# Nanobody design against a DUF1653 domain-containing protein

The target is a DUF1653 domain-containing protein from Pseudomonadota.

Target sequence: MLSNVPAASAESTPEIEAFRPGVYRHYKGNCYLALGIARADETNEPVVVYTRLYPREGLPMSTRLLRIWNEPVMTESGPVPRFTYIGHTTPAA

Starting nanobody, numbered sequentially along the chain: QVQLQESGGGLVQPGGSLRLSCAASGSISLIFWMGWYRQAPGKQREQVATILRSGRIVYADSVKGRFTISRDNAKNTVYLQMNSLKPEDTAVYYCNARVALRSGPRENSWGQGTQVTVSS

The two are predicted to dock like this:
């Protein structure tokens, strides 16, 4: 059992391999473009780099830990994806 | 592409026990969470128990202390041990999983359901 698996590793995990850049819908309804995964220098953890696709003041680009990106939001009706891929980016060749 | 196979439902008297199983198969890259929902006639489907990839578990308040969810990662299988069953637990129980496929989109998959009936 690996109770001490380093959470800070950014390399070659199933979560990184399963990630797809593109348009996502947040569970509250707004859409975001996920550009890709970066390594956070301070922690060596993978983060999703994304930008909102709706108008709002302030910086439009954000990061979020990949682990949290993939976690459900627990509601009274059960788990819902925090982000759902909807695939509206230009297809990669 | 993902199939969820449920088993273990049946008829039981109040106070009895049942154990449900759900095995996931197919072209799965990883499972983000698995769990159980139930739907009684005339009611909306409700969450019962969920186990996340991290191992964190969330139960509905109505089943806490009576139901236990567990997982066998080698078999991609979750279990629901249901103890101290009450007539209000009568419902069709559905397995649910959110998965990343080896090739293709993520899926939120459902089993066909298994009937649990608690009556005297």
């Amino acid at each position: 059992m690996l109770s001490n698996v380093p959470a800070a590793s950014a390399e070659s995990t199933p979560e990184i391999e399963a990630f797809r850049p593109g348009v996502y819908r947040h569970y509250k309804g707004n859409c975001y473009l996920a550009l890709g995964i970066a390594r956070a220098d301070e922690t060596n953890e993978p983060v999703v780099v994304y930008t909102r696709l709706y108008p709002r003041e302030g910086l439009p680009m954000s990061t979020r830990l990949l682990r949290i990106w993939n976690e459900p939001v627990m509601t009274e009706s059960g788990p819902v994806p925090r982000f759902t891929y909807i695939g509206h980016t230009t297809p990669a060749a | 592409q993902v199939q969820l196979q449920e088993s273990g439902g049946g008829l039981v008297q109040p106070g009895g026990s049942l154990r449900l199983s759900c095995a996931a198969s197919g072209s799965i890259s990883l499972i983000f969470w698995m769990g159980w929902y139930r739907q009684a006639p005339g009611k909306q489907r409700e969450q019962v128990a969920t186990i996340l990839r991290s191992g964190r578990i969330v139960y509905a308040d109505s089943v806490k202390g009576r139901f236990t969810i567990s997982r066998d990662n080698a078999k991609n299988t979750v279990y629901l041990q249901m103890n101290s069953l009450k007539p209000e637990d009568t419902a069709v129980y559905y397995c649910n999983a959110r998965v990343a496929l080896r090739s293709g989109p993520r899926e939120n998959s459902w089993g066909q359901g298994t009937q649990v009936t608690v009556s005297s």

Every structure and effect described here is a computed prediction, and none rests on measured binding.

## 1. F32V/L52I/R98K

F32V/L52I/R98K is predicted to weaken binding greatly relative to the starting design. In the starting nanobody, Phe32 in CDR1 rests on the target's Asn70, Leu52 in CDR2 on Pro72, and Arg98 in CDR3 on Pro81. The variant has no reliable bound model, so its contacts are unknown. Smaller or differently branched side chains may fit these spots poorly, but no single mutation can be blamed.

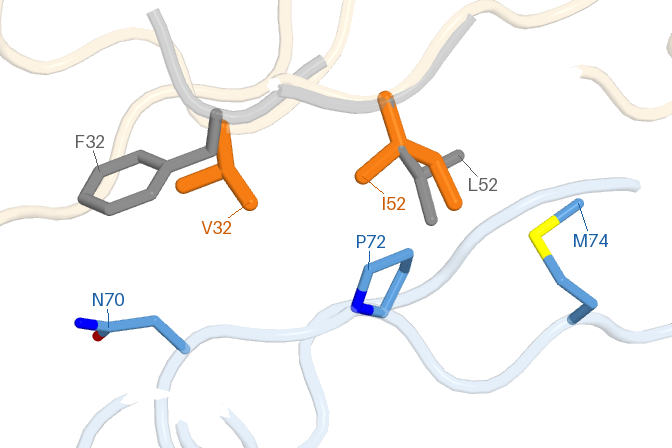
L52I and F32V, laid onto the earlier design's pose near Asn70, Pro72 and Met74, with old side chains in gray, new ones in orange and target residues in blue. Dashes in these pictures mark polar contacts in a single prediction; only those that persist from model to model count as bonds in the text.

## 2. L52Q/R98Y

With L52Q/R98Y, predicted binding is improved. Gln52 lies against the target's Pro72 as leucine did, and Tyr98 takes over the contact with Pro81. The binder's framework residue Tyr37 also meets Pro79, and its Arg53 packs against Glu15. Aromatic rings stack well on proline, which makes Tyr98 a plausible source of the gain, though this variant does not separate the mutations. Both enter the running best.

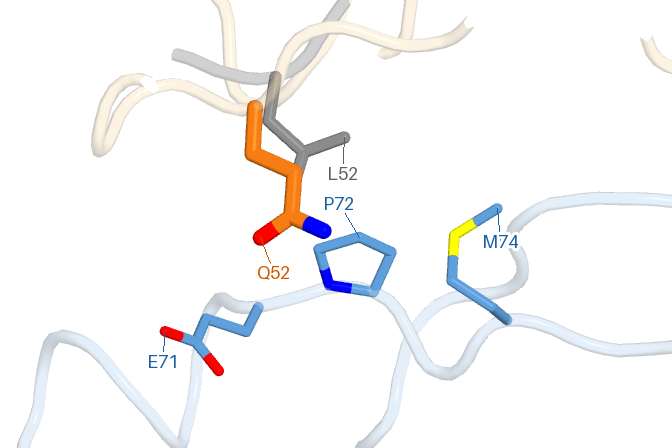
L52Q, with the target's Glu71, Pro72 and Met74.

## 3. S103N/R106H

The CDR3 pair S103N/R106H is expected to help. Ser103 had no stable partner, and Asn103 only grazes the target's Arg20. Position 106 changes more: arginine hydrogen-bonded to Asn70, whereas histidine packs on the strand residue Tyr85 and hydrogen-bonds to its backbone, including a bond between the two main chains.

The binder's Leu30 also gains Ala18, while Tyr37 leaves Pro79. Anchoring CDR3 to a target strand may explain the improvement, and both mutations are carried forward.

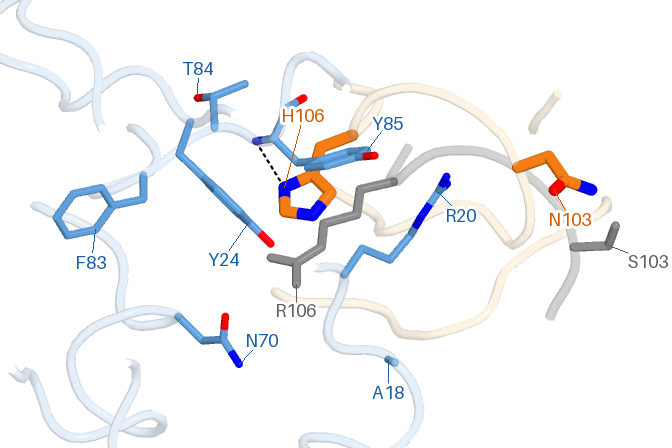
R106H and S103N, with target residues including Arg20, Asn70 and Tyr85.

## 4. R53A/Y98K

R53A/Y98K brings a large predicted loss. Alanine cannot form the salt bridge that Arg53 in CDR2 made with the target's Glu15, and lysine replaces the ring on Pro81 with a flexible, charged chain. The variant cannot be placed on the target with confidence. Either change could be responsible, and neither is kept.

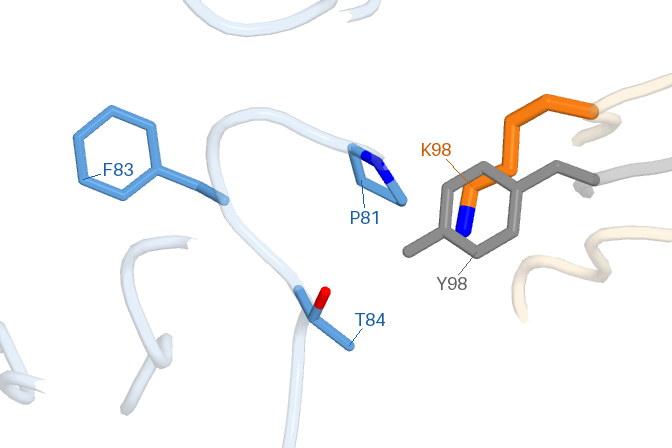
Y98K, with the target's Pro81, Phe83 and Thr84.

## 5. S29L/V58Y/H106Y

S29L/V58Y/H106Y is predicted to strengthen binding. In CDR1, Ser29 only brushed the target's Ala18, while Leu29 packs against both Glu17 and Ala18 on the helix. In CDR2, Tyr58 offers Met74 an aromatic face in place of a small valine.

Tyr106 gives up histidine's hydrogen bonds to the Tyr85 backbone, but packs among Arg20, Tyr24 and Tyr85 and hydrogen-bonds to the backbone of Ala18 and Arg20. The larger side chains probably cover the target more fully, although their separate shares are unknown. All three join the running best.

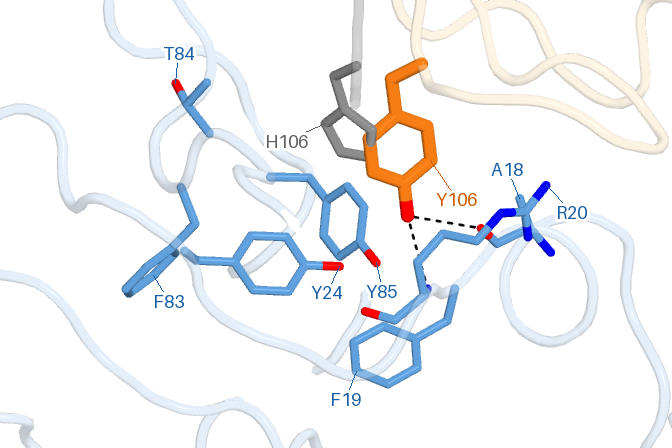
H106Y, with target residues including Ala18, Arg20, Tyr24 and Tyr85.

## 6. L30Q/Y98V

Predicted binding is sharply reduced by L30Q/Y98V, and the pair is dropped. The binder's Leu30 lay across Pro14, Glu15 and Ala18 of the target helix, and Tyr98 covered Pro81. No dependable pose emerges for the variant. Glutamine may be too polar for the helix surface, valine may be too short to cover the proline, or both.

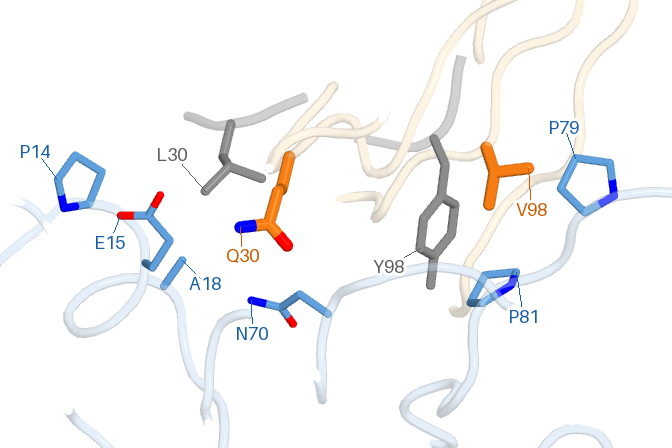
L30Q and Y98V, with target residues including Pro14, Glu15, Ala18 and Pro81.

## 7. R53K

R53K leaves predicted binding essentially unchanged. Lysine keeps both the salt bridge and the packing with the target's Glu15, although the binder's Leu30 slips off Pro14. Either long, positive side chain appears to serve here. The running best retains Arg53.

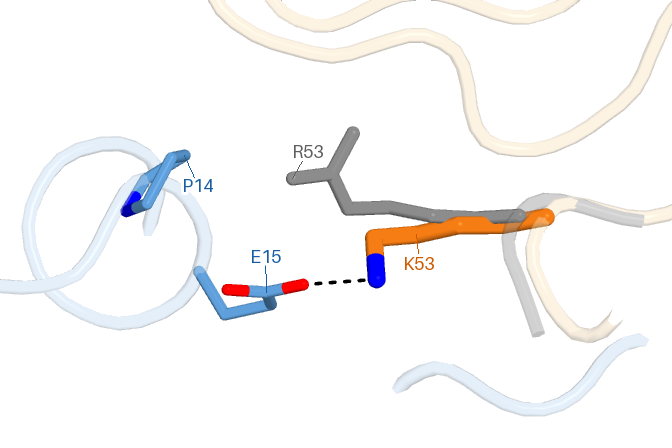
R53K, with the target's Pro14 and Glu15.

## 8. L30H/W33M

The CDR1 pair L30H/W33M is expected to hurt badly and is not kept. His30 holds only the target's Glu15, losing Pro14 and Ala18. Trp33 spanned Pro72, Pro79, Val80 and Pro81, whereas methionine reaches only Pro72 and Pro79.

Hydrogen bonds to the target backbone disappear too, from the binder's Tyr37 to Ser77 and from Tyr106 to Ala18 and Arg20. Thinner packing at these two CDR1 sites may loosen the interface well beyond the mutated residues.

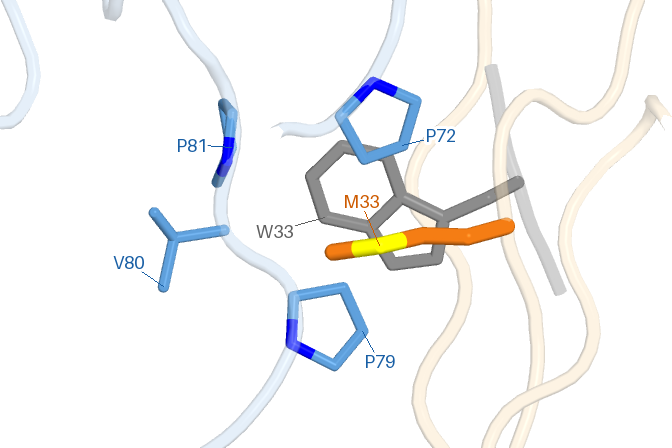
W33M, with the target's Pro72, Pro79, Val80 and Pro81.

## 9. F32A/R53G/Y58D

For F32A/R53G/Y58D the result is a predicted loss. The original side chains met the target's Asn70, Glu15 and Met74, respectively, and none of the shorter replacements holds a lasting contact.

The nanobody shifts, bringing its Trp33 against Glu71 and its Tyr37 against Met74 and Pro79. It loses hydrogen bonds from Tyr37 to Ser77, Leu101 to Arg20 and Tyr106 to Ala18. The new packing apparently does not make up for what is removed, and the running best stands.

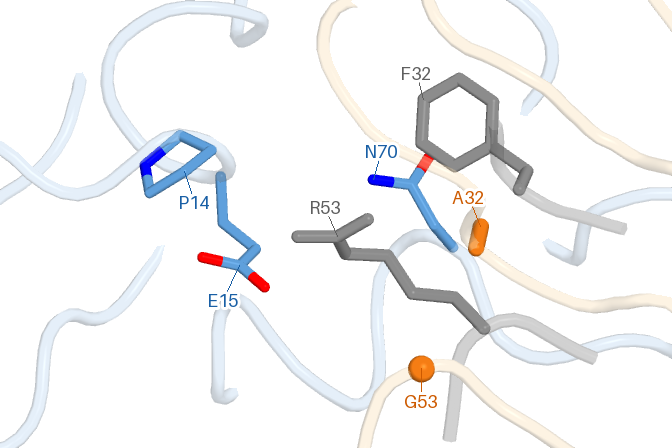
R53G and F32A, with the target's Pro14, Glu15 and Asn70.

## 10. Q52L

Q52L, which restores the starting residue, gives a predicted gain and enters the running best. Both side chains pack on the target's Pro72, so the contacts alone do not explain the difference. Nonpolar leucine probably suits the proline ring better than an amide does. In hindsight, this suggests that R98Y drove the gain in variant 2, although the surrounding sequence has since changed.

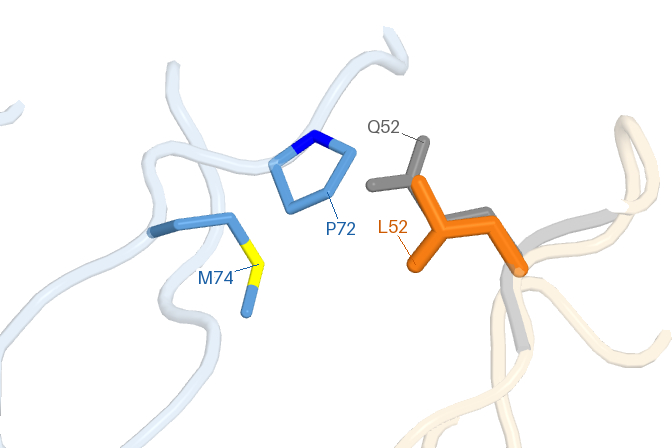
Q52L, with the target's Pro72 and Met74.

## 11. Y58W/Y106S

Y58W/Y106S is predicted to weaken binding severely and is set aside. Trp58 keeps the target's Met74 and extends to Ser77 and Gly78, while the framework residue Gln47 gains a hydrogen bond to the Gly78 backbone and packing on Pro79.

Ser106, however, loses its hold on the target. In the running best, Tyr106 packs on Arg20, Tyr24 and Tyr85 and hydrogen-bonds to Tyr24 and to the backbone of Ala18 and Arg20. Losing this network is the likelier cause, but tryptophan at 58 is not tested alone.

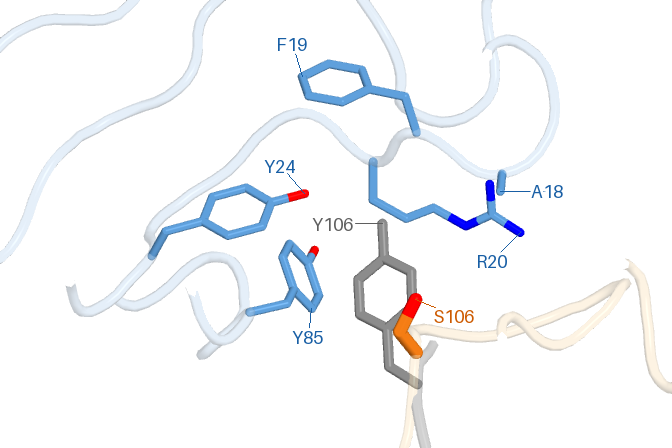
Y106S, with target residues including Ala18, Arg20, Tyr24 and Tyr85.

## 12. L30Y/W33V/T50Q

A large predicted loss follows from L30Y/W33V/T50Q, leaving the running best as it is. The mutations alter the binder's Leu30 on the target helix, Trp33 on the proline-rich strands, and Thr50 of CDR2 on Pro79. The bound model is too uncertain to show new contacts. Valine is unlikely to span what tryptophan covered, and the bulkier residues at 30 and 50 may also fit poorly.

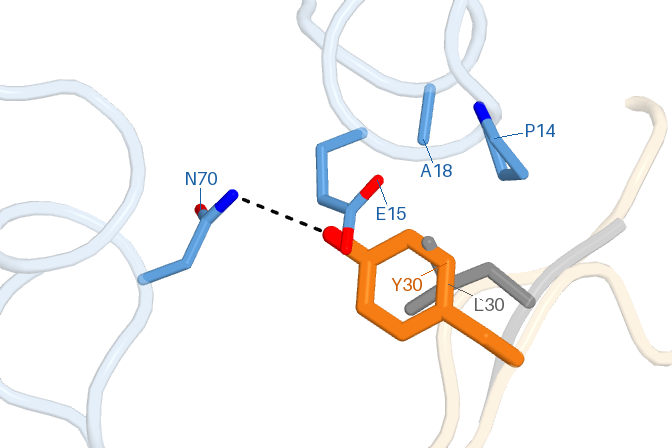
L30Y, with the target's Pro14, Glu15, Ala18 and Asn70.

## 13. R53M/Y98F

With R53M/Y98F, predicted binding is about the same, and neither mutation is adopted. Met53 packs against the target's Glu15 without a salt bridge, and Phe98 sits on Pro81 as tyrosine did. Unless the two effects cancel, neither the charge at 53 nor the hydroxyl at 98 is essential. A long side chain at the first position and a ring at the second may be enough.

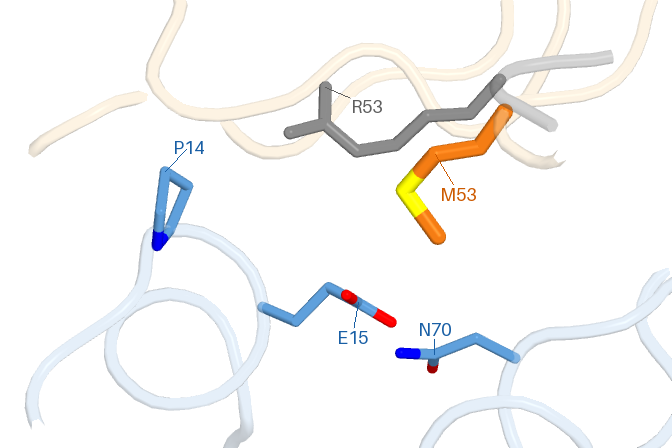
R53M, with the target's Pro14, Glu15 and Asn70.

## 14. W33F/Y58D

W33F/Y58D is expected to hurt and is not carried forward. Like methionine earlier, Phe33 keeps the target's Pro72 and Pro79 but misses Val80 and Pro81. Asp58 still touches Met74, though a carboxylate is a poor partner for that nonpolar side chain. The binder's Leu52 gains Met74, while Tyr106 loses its hydrogen bond to Tyr24. Reduced aromatic surface at either mutated position could account for the result.

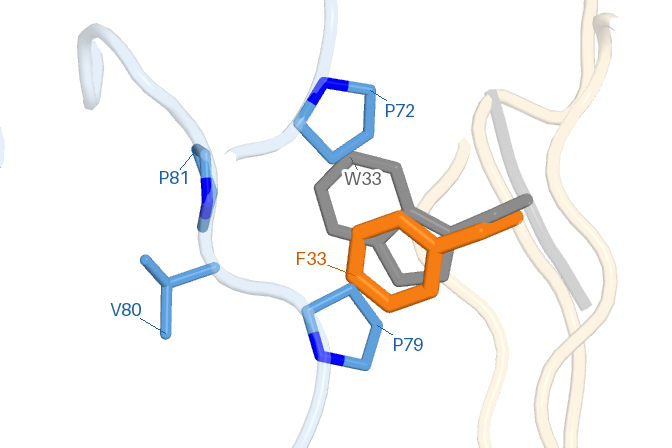
W33F, with the target's Pro72, Pro79, Val80 and Pro81.

## 15. Y106Q

Predicted binding is reduced by Y106Q alone. Glutamine makes only glancing contact with the target's Ala18 and Tyr85, and reproduces none of tyrosine's hydrogen bonds. Polar groups are apparently not enough here: a rigid ring probably both fills the site and positions the hydroxyl. Tyr106 stays in the running best.

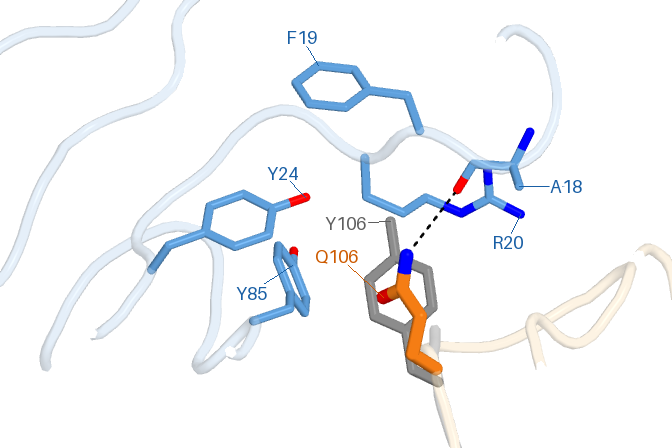
Y106Q, with target residues including Ala18, Arg20, Tyr24 and Tyr85.

## 16. L29V/Y98K/G104A

L29V/Y98K/G104A is predicted to weaken binding and is not kept. Val29 still packs on the target's Glu17 and Ala18, but Lys98 scarcely reaches Pro81. In CDR3, Ala104 loses the backbone hydrogen bond that glycine made to Arg20, perhaps because the loop needs glycine's flexibility.

Elsewhere, the binder's Trp33 loses Val80, Arg53 packs against Glu15, and Arg102 forms a salt bridge with Glu17. The changes at 98 and 104 are the likelier causes, though neither is isolated.

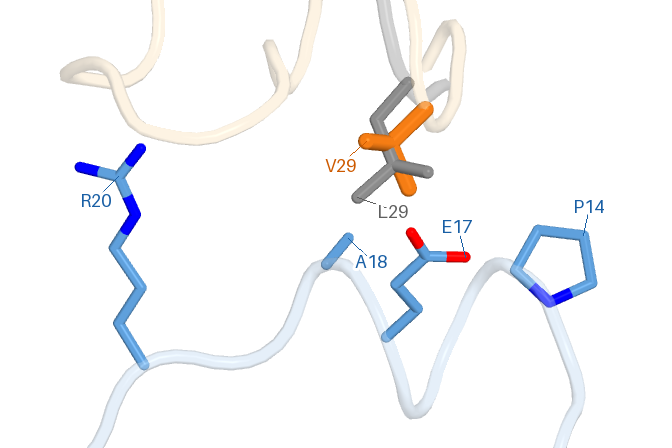
L29V, with the target's Pro14, Glu17, Ala18 and Arg20.

## Final design

The overall best is variant 10, which differs from the start by S29L/V58Y/R98Y/S103N/R106Y. Its predicted binding is greatly improved, and its interface is modelled with confidence.

Final sequence: QVQLQESGGGLVQPGGSLRLSCAASGSILLIFWMGWYRQAPGKQREQVATILRSGRIYYADSVKGRFTISRDNAKNTVYLQMNSLKPEDTAVYYCNAYVALRNGPYENSWGQGTQVTVSS

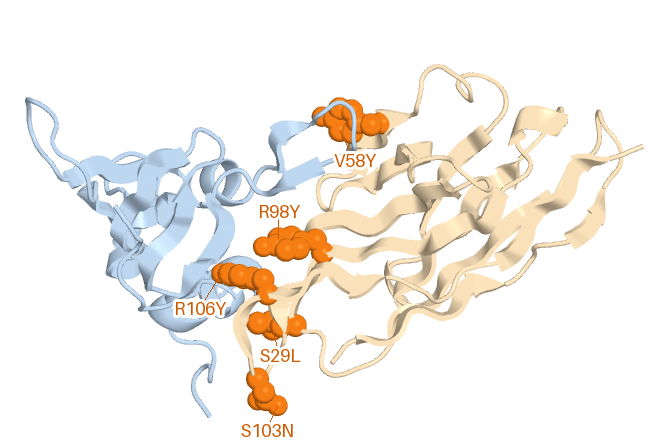
The whole final complex, with the target in pale blue, the binder in pale orange and the side chains that differ from the start as orange spheres.

## What this target wants from a binder

The predictions favor broad nonpolar and aromatic cover of the target's proline-rich strands. The binder's Trp33 spans Pro72, Pro79, Val80 and Pro81, supported by an aromatic ring at 98 on Pro81 and Tyr58 on Met74. Leucine is preferred to glutamine at 52, against Pro72. Phe32, Tyr37, Gln47 and Thr50 add contacts around this patch.

On the target helix, the favored design uses leucines at 29 and 30 and a long side chain at 53 beside Glu15, where arginine, lysine and apparently methionine all serve. In CDR3, the predictions favor tyrosine at 106, packed among Arg20, Tyr24 and Tyr85 and hydrogen-bonded to the target backbone. The backbones of the binder's Leu101 and Gly104 also bond to Arg20.

The predictions argue most directly against glutamine at 52 or 106. They also disfavor smaller residues at 32 and 33, replacing Leu30, alanine or glycine at 53, aspartate at 58, lysine or valine at 98, alanine at 104 and serine at 106, although each of these was tried only alongside other mutations.